# Design review: a nanobody against YhbY

The target is the ribosome assembly RNA-binding protein YhbY from Piscirickettsiaceae.

Target sequence: MSKNQKLSIQQIKFLRGIAHGLNPVVTIGINGVTDSLMEEVESSLAHHELLKIKLAAAERDDRKTIIDHVVQQTGSQLVQSIGKVFVIFRAKEKSEIILPK

Starting nanobody, numbered sequentially rather than by an antibody scheme: QVQLVESGGGLVQPGGSLRLSCAASGRELERYSIYFMAWFRQAPGQGLEAVATISWDDIYIYYADSVKGRFTISRDNSKNTLYLQMNSLRAEDTAVYYCAALLNRNSPKFYWGQGTLVTVSS

Predicted structure:
Amino acid sequence: MSKNQKLSIQQIKFLRGIAHGLNPVVTIGINGVTDSLMEEVESSLAHHELLKIKLAAAERDDRKTIIDHVVQQTGSQLVQSIGKVFVIFRAKEKSEIILPK
Amino acid sequence: QVQLVESGGGLVQPGGSLRLSCAASGRELERYSIYFMAWFRQAPGQGLEAVATISWDDIYIYYADSVKGRFTISRDNSKNTLYLQMNSLRAEDTAVYYCAALLNRNSPKFYWGQGTLVTVSS
């Protein structure tokens, strides 16, 4: 069992700097959040710790619901949401991203 | 691979200044660009601490609370070089300072320099 420690404001600022240059690795299309999509998100998050996701087909009113669902299902934390893109973070056991204290 | 080489460390009295530089070079820079650079430091017996970071377009800049107002991070895009201007130095700033960089790949894996020692002592 792992605890999902809440990111501080400084840690979020640090992660946003890194995320700024990332390309979306996963795209959520018209089929929404399927089991196969969640498997893809989980695998990518486990490898990269910090993941940028594109909401290709979601209407503006639905985006928050989709984001909240993904965050809840992965046990990750939302770092940034701008337009049709959001970024989530979940540290590995042997984390490669050294967060500020 | 990417090679990061720090310079500019040394011995200085409290209240003094130093300017660190980090030059990036290497074969992967032919295909990828550096999009995020950072200074980390490690004091004796301590873990690594993020000191300051900067994105390639200067939009995202971070400073640790302990250095805000005293340190300034900057970079020169044309030379793939990162700088840290350290003013009003204190004994607690004594550490090995490491340059780190991310390339525009789909994995945020840092490349690290060898470090440069900064000693602040009267």

All complexes here are computer models, and the binding outcomes drawn from them are predictions, not measurements.

## 1. S55M, L102D and N106L

In the binder, Ser55 of CDR2 grazes target His20, while in CDR3 Leu102 rests against target Ile18 and Asn106 skims target Asn23, Val25 and His48. The mutant comes out far behind the starting design in the prediction. No reliable pose emerges. Placing a charge beside hydrophobic Ile18 is a plausible cost, but the three effects cannot be separated.

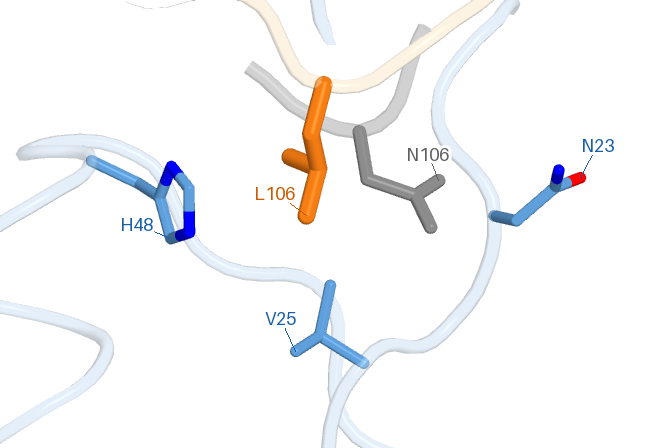
N106L laid onto the earlier pose, with the old side chain gray, the new one orange, and target Asn23, Val25 and His48 blue. Throughout, dashed lines are the polar contacts of just the one model drawn; the text follows the consensus of the predictions, so the two can differ.

## 2. Y35S, S55L and D57R

Binder Tyr35 in CDR1 contacts target Ile18 and Gly21 and hydrogen-bonds to the Ile18 backbone. In CDR2, Ser55 grazes target His20 and Asp57 hydrogen-bonds to it. The prediction puts this mutant far behind. It cannot be placed confidently, perhaps owing to the lost ring or the reversed charge.

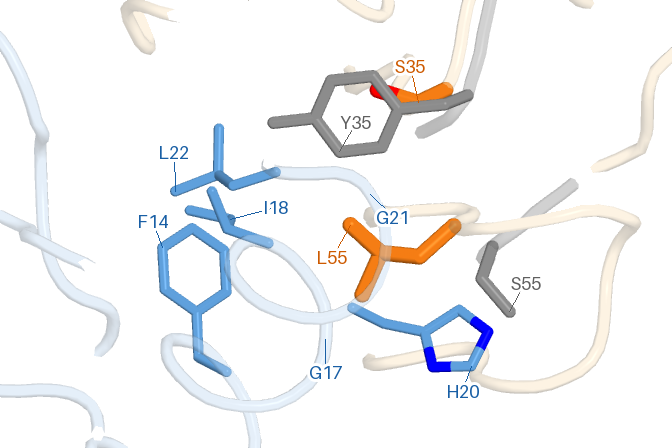
Y35S and S55L, with target residues including Ile18, His20 and Gly21.

## 3. S107Y

Ser107 in CDR3 only just reaches target His48. Tyrosine comes out ahead in the prediction, and this mutant becomes the running best. The ring lies against His48, probably covering surface that serine cannot. Binder Pro108 also gains target Ile18 and Leu50, while framework Phe40 loses target Phe14.

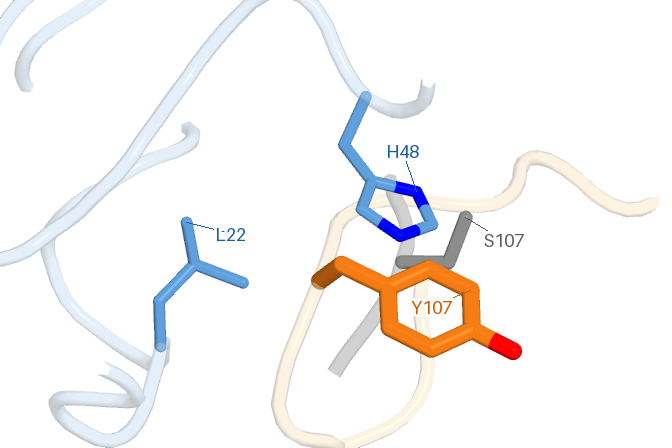
S107Y beside target Leu22 and His48.

## 4. R105T

Arg105 in CDR3 shares a backbone-to-backbone hydrogen bond with target Asn23. The mutant comes out about level and is not kept. Threonine merely brushes target Gly21, Leu22 and Asn23, while binder Asp65 gains a hydrogen bond to target Gln10. Arginine appears dispensable in this design.

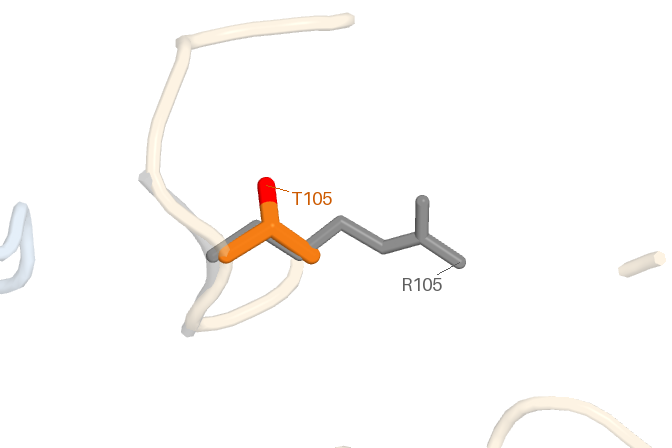
R105T, with no target residue near enough to draw.

## 5. F36M, D57N and R105Y

Phe36 in CDR1 covers Gly17 and Ile18 on a target helix, and binder Asp57 and Arg105 hydrogen-bond to target His20 and Asn23, respectively. This combination falls far behind in the prediction. Without a dependable pose the cause is uncertain, though losing the flat ring or the aspartate's charge could contribute.

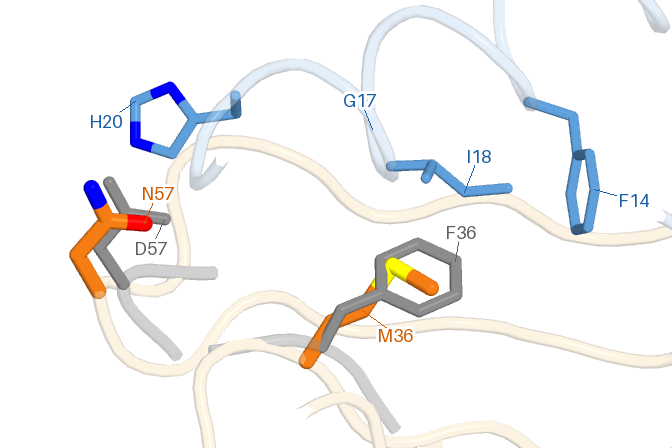
F36M and D57N with target Phe14, Gly17, Ile18 and His20.

## 6. F36Y

This mutation adds a hydroxyl to the binder ring covering target Gly17 and Ile18. It comes out behind the running best. Tyrosine touches the same residues, so contacts do not explain the result; burying a hydroxyl without a partner may be the cost.

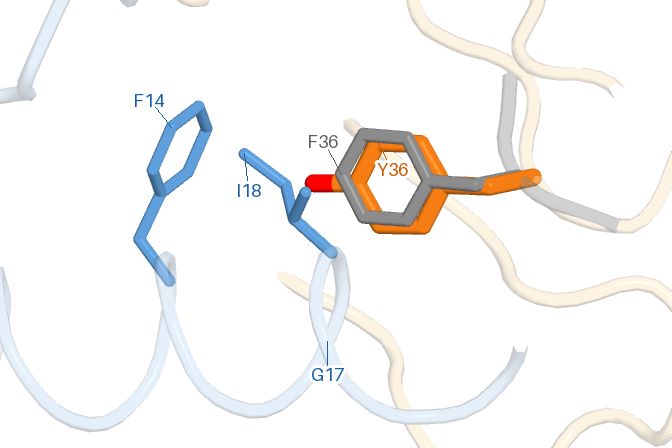
F36Y beside target Phe14, Gly17 and Ile18.

## 7. R105H

Binder Arg105, bonded through its backbone to target Asn23, becomes histidine. The prediction is essentially unchanged, and arginine stays. Histidine makes only glancing contact with target Leu22, again suggesting that this side chain contributes little.

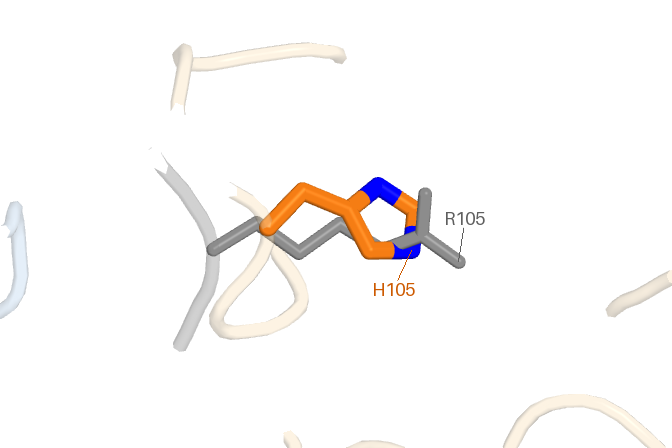
R105H, with no target residue in drawing range.

## 8. W56R

Trp56 in CDR2 leans on target His20. Arginine comes out behind in the prediction. It finds no lasting target contact, although binder Tyr35 now reaches His20. A broad, rigid ring probably suits the histidine better than a flexible, charged chain.

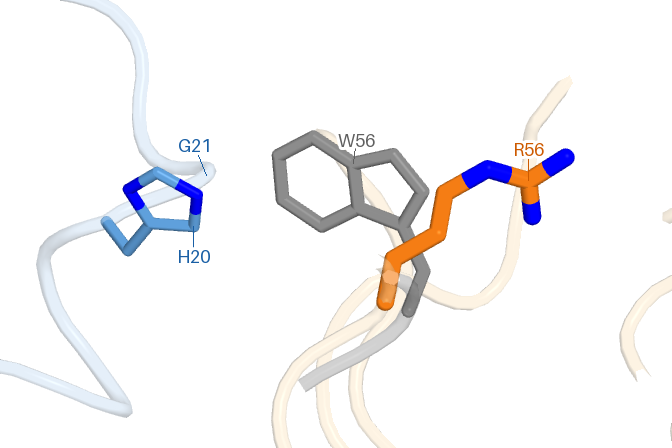
W56R near target His20 and Gly21.

## 9. F36K

Lysine replaces binder Phe36 over target Gly17 and Ile18. In the prediction, the mutant trails the running best. Lysine keeps both contacts and hydrogen-bonds to the Gly17 backbone, while binder Tyr35 gains bonds to the backbone of target His20 and Leu22.

However, Tyr35 loses its packing against Ile18, binder Asp57 its bond to His20, and binder Tyr60 its contact with target Arg16. The new bonds apparently cannot repay those losses and the likely cost of partly burying a charge.

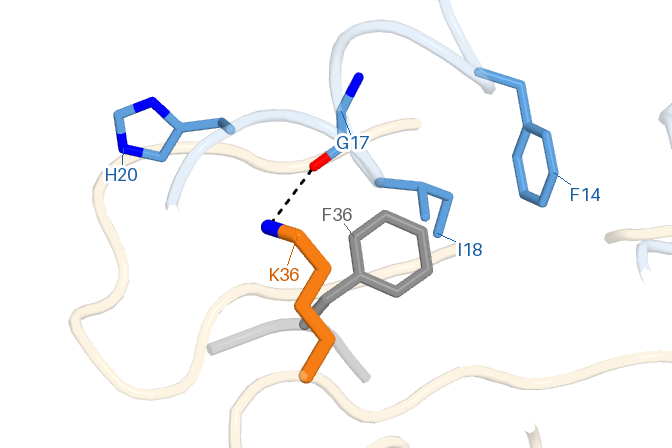
F36K with target Phe14, Gly17, Ile18 and His20.

## 10. Y107L

Binder Tyr107 lies against target His48. With leucine there, the design comes out behind. The His48 contact survives, but binder Asn106 loses target Val25 and binder Pro108 loses target Ile18 and Leu50. Some framework contacts are gained without making up the difference. Tyrosine may seat the surrounding CDR3 better than either leucine or serine.

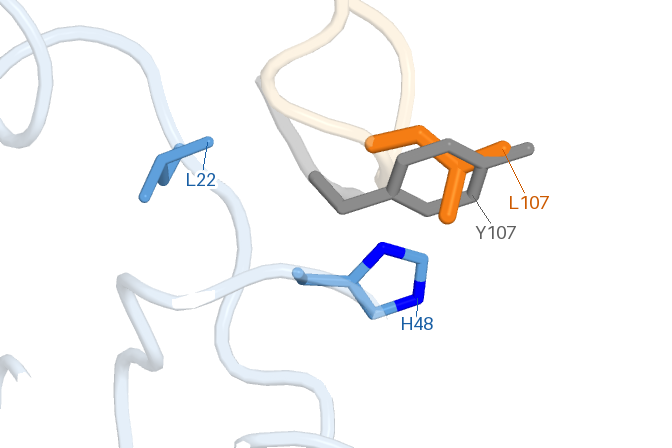
Y107L beside target Leu22 and His48.

## 11. W56Y, D58R and F110T

In CDR2, Trp56 touches target His20 and Asp58 has no steady target partner; in CDR3, Phe110 touches target Ile18. The mutant comes out ahead in the prediction, and all three mutations carry forward.

None of the new residues holds a target contact. Binder Tyr35 and Pro108 also lose Ile18, while Tyr35 gains target Leu22 and framework Phe40 and Ala50 gain target Phe14 and Pro100, respectively. The binder may settle differently, but this comparison cannot credit any one mutation.

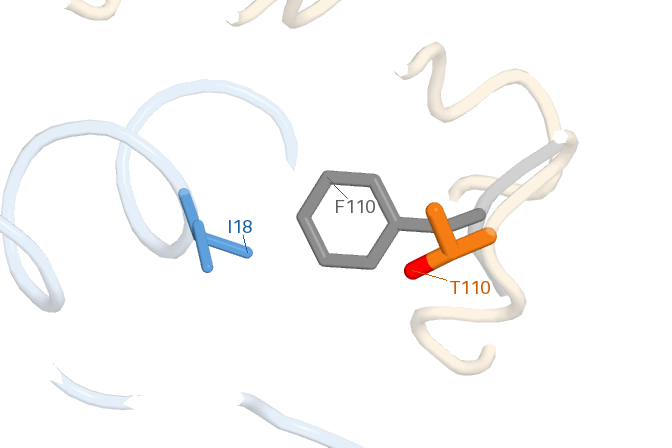
F110T near target Ile18.

## 12. F36Y

Binder Phe36 still covers target Gly17 and Ile18 in the new running best. Tyrosine again comes out behind. It retains those contacts, and binder Tyr62 gains target Phe14. Seeing this in two backgrounds supports the inference that the site disfavors a polar group.

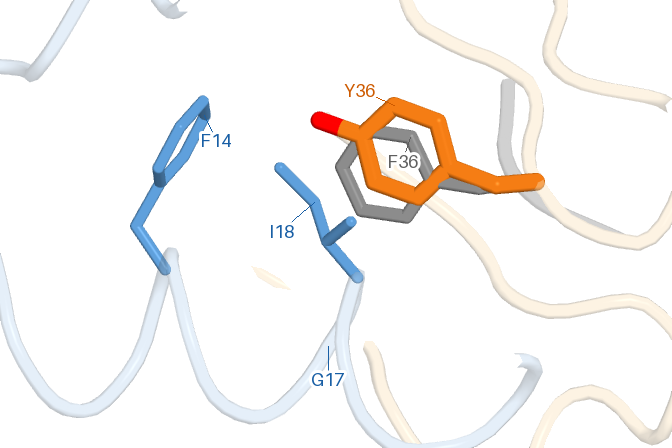
F36Y with target Phe14, Gly17 and Ile18.

## 13. P108F

Pro108 in CDR3 sits against Ile97 in a target loop. The prediction leaves phenylalanine far behind. It reaches target Glu96 as well as Ile97, and binder Tyr62 gains target Phe14. Yet binder Tyr35, Asp57 and Tyr60 lose packing against target Leu22, His20 and Arg16, respectively. Extra bulk or the loss of proline's rigidity may unseat the wider interface.

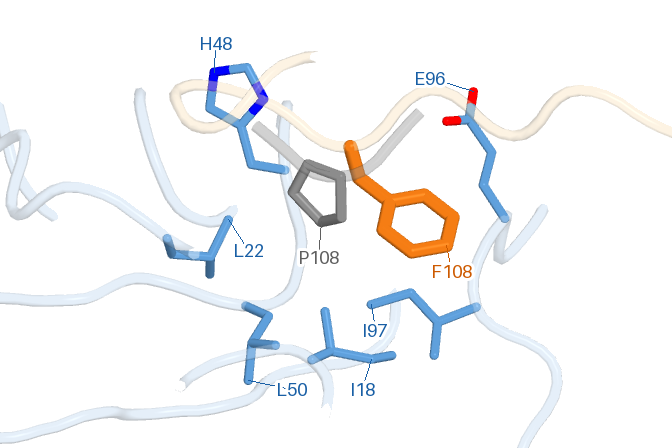
P108F among target residues including Leu50, Glu96 and Ile97.

## 14. F36A, R105V and Y107T

Binder Phe36 covers target Gly17 and Ile18, binder Arg105 now bonds to the backbone of target Gly21 and Asn23, and binder Tyr107 meets target His48. Together the mutations come out far behind. The model gives no trustworthy pose, plausibly because two interface rings disappear at once.

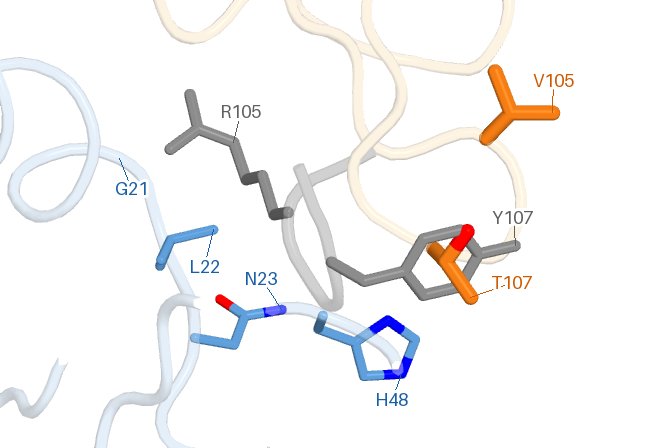
Y107T and R105V laid onto the earlier pose, with target Gly21, Leu22, Asn23 and His48.

## 15. F36W, Y60R and P108I

Tyr60 in CDR2 spans target Arg16, Gly17 and His20; binder Phe36 covers target Gly17 and Ile18, and binder Pro108 meets target Ile97. This mutant lands far behind in the prediction. Its placement is unresolved. Crowding, altered loop shape and repulsion from Arg16 are all possible causes.

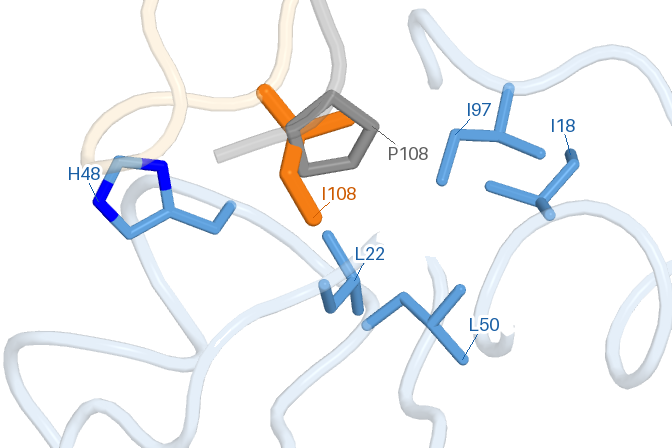
P108I among target Ile18, Leu22, His48, Leu50 and Ile97.

## 16. Y56W

Binder Tyr56, which has no stable target contact, reverts to tryptophan. The mutant comes out ahead in the prediction and becomes the running best. Tryptophan meets target His20 and Gly21, probably thanks to its larger ring, while binder Tyr35 loses target Leu22. This suggests that mutant 11 owes its advantage to D58R, F110T or both.

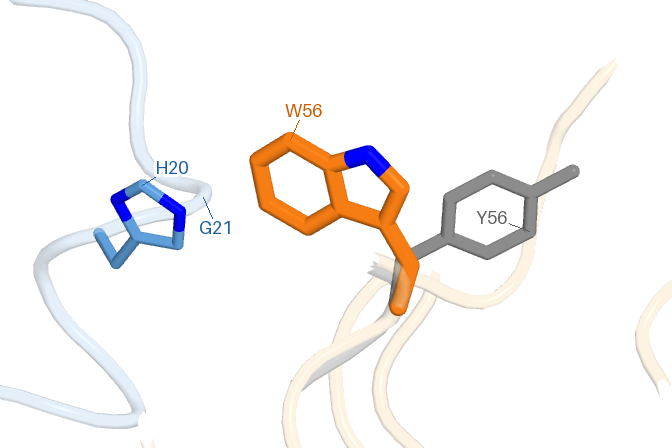
Y56W beside target His20 and Gly21.

## 17. Y35F

Binder Tyr35 now rests on target Gly21 without a hydrogen bond to the target. Phenylalanine comes out roughly even, so tyrosine stays. The new ring touches target Gly21 and Leu22; binder Arg105 gains packing against target Leu22 and Asn23, and binder Pro108 against Leu22. The hydroxyl seems unnecessary here.

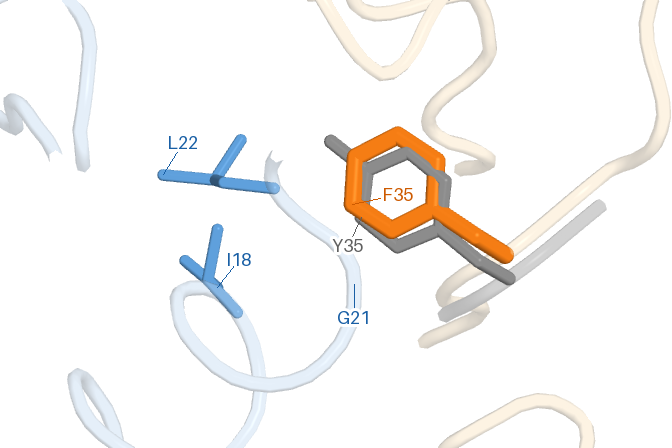
Y35F with target Ile18, Gly21 and Leu22.

## What YhbY wants from a binder

The overall best is mutant 16, which carries D58R, S107Y and F110T and comes out far ahead of the start, with a confidently predicted interface.

Final sequence: QVQLVESGGGLVQPGGSLRLSCAASGRELERYSIYFMAWFRQAPGQGLEAVATISWDRIYIYYADSVKGRFTISRDNSKNTLYLQMNSLRAEDTAVYYCAALLNRNYPKTYWGQGTLVTVSS

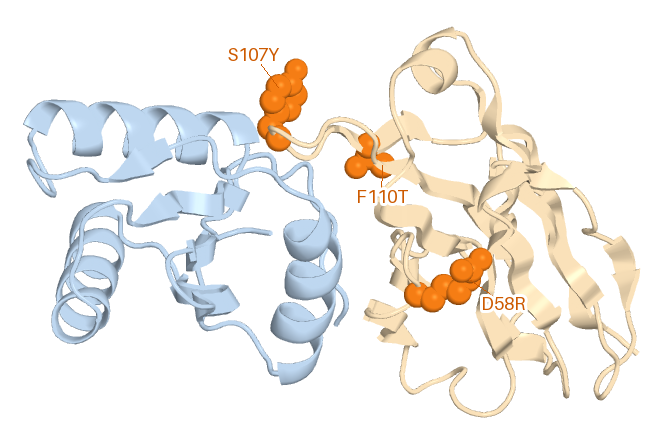
The final complex, with the target pale blue, the binder pale orange and side chains that differ from the start as orange spheres.

The predictions favor aromatic cover along the target helix from Arg16 to Gly21. On the binder, that means phenylalanine at 36, tryptophan at 56 and either tyrosine or phenylalanine at 35. Binder Asp57 and Tyr60 add hydrogen bonds to target His20 and Gln80, respectively, and look worth keeping, although neither is tested alone.

In CDR3, the predictions favor Tyr107 against target His48 and compact Pro108 against target Ile97, with Leu102 offering a nonpolar partner to target Ile18. Binder position 105 tolerates threonine or histidine in the background tested, and 110 needs no ring, at least alongside D58R. Framework Phe40, Leu48, Ala50 and Trp112 meet hydrophobic target Phe14, Ile98 and Pro100, but their importance is untested.

The predictions disfavor polar or charged groups at binder position 36, replacing the rings at 56 or 107, and a bulky ring at 108. Added hydrogen bonds are no assurance of better predicted binding when they come at the expense of existing contacts along the target helix.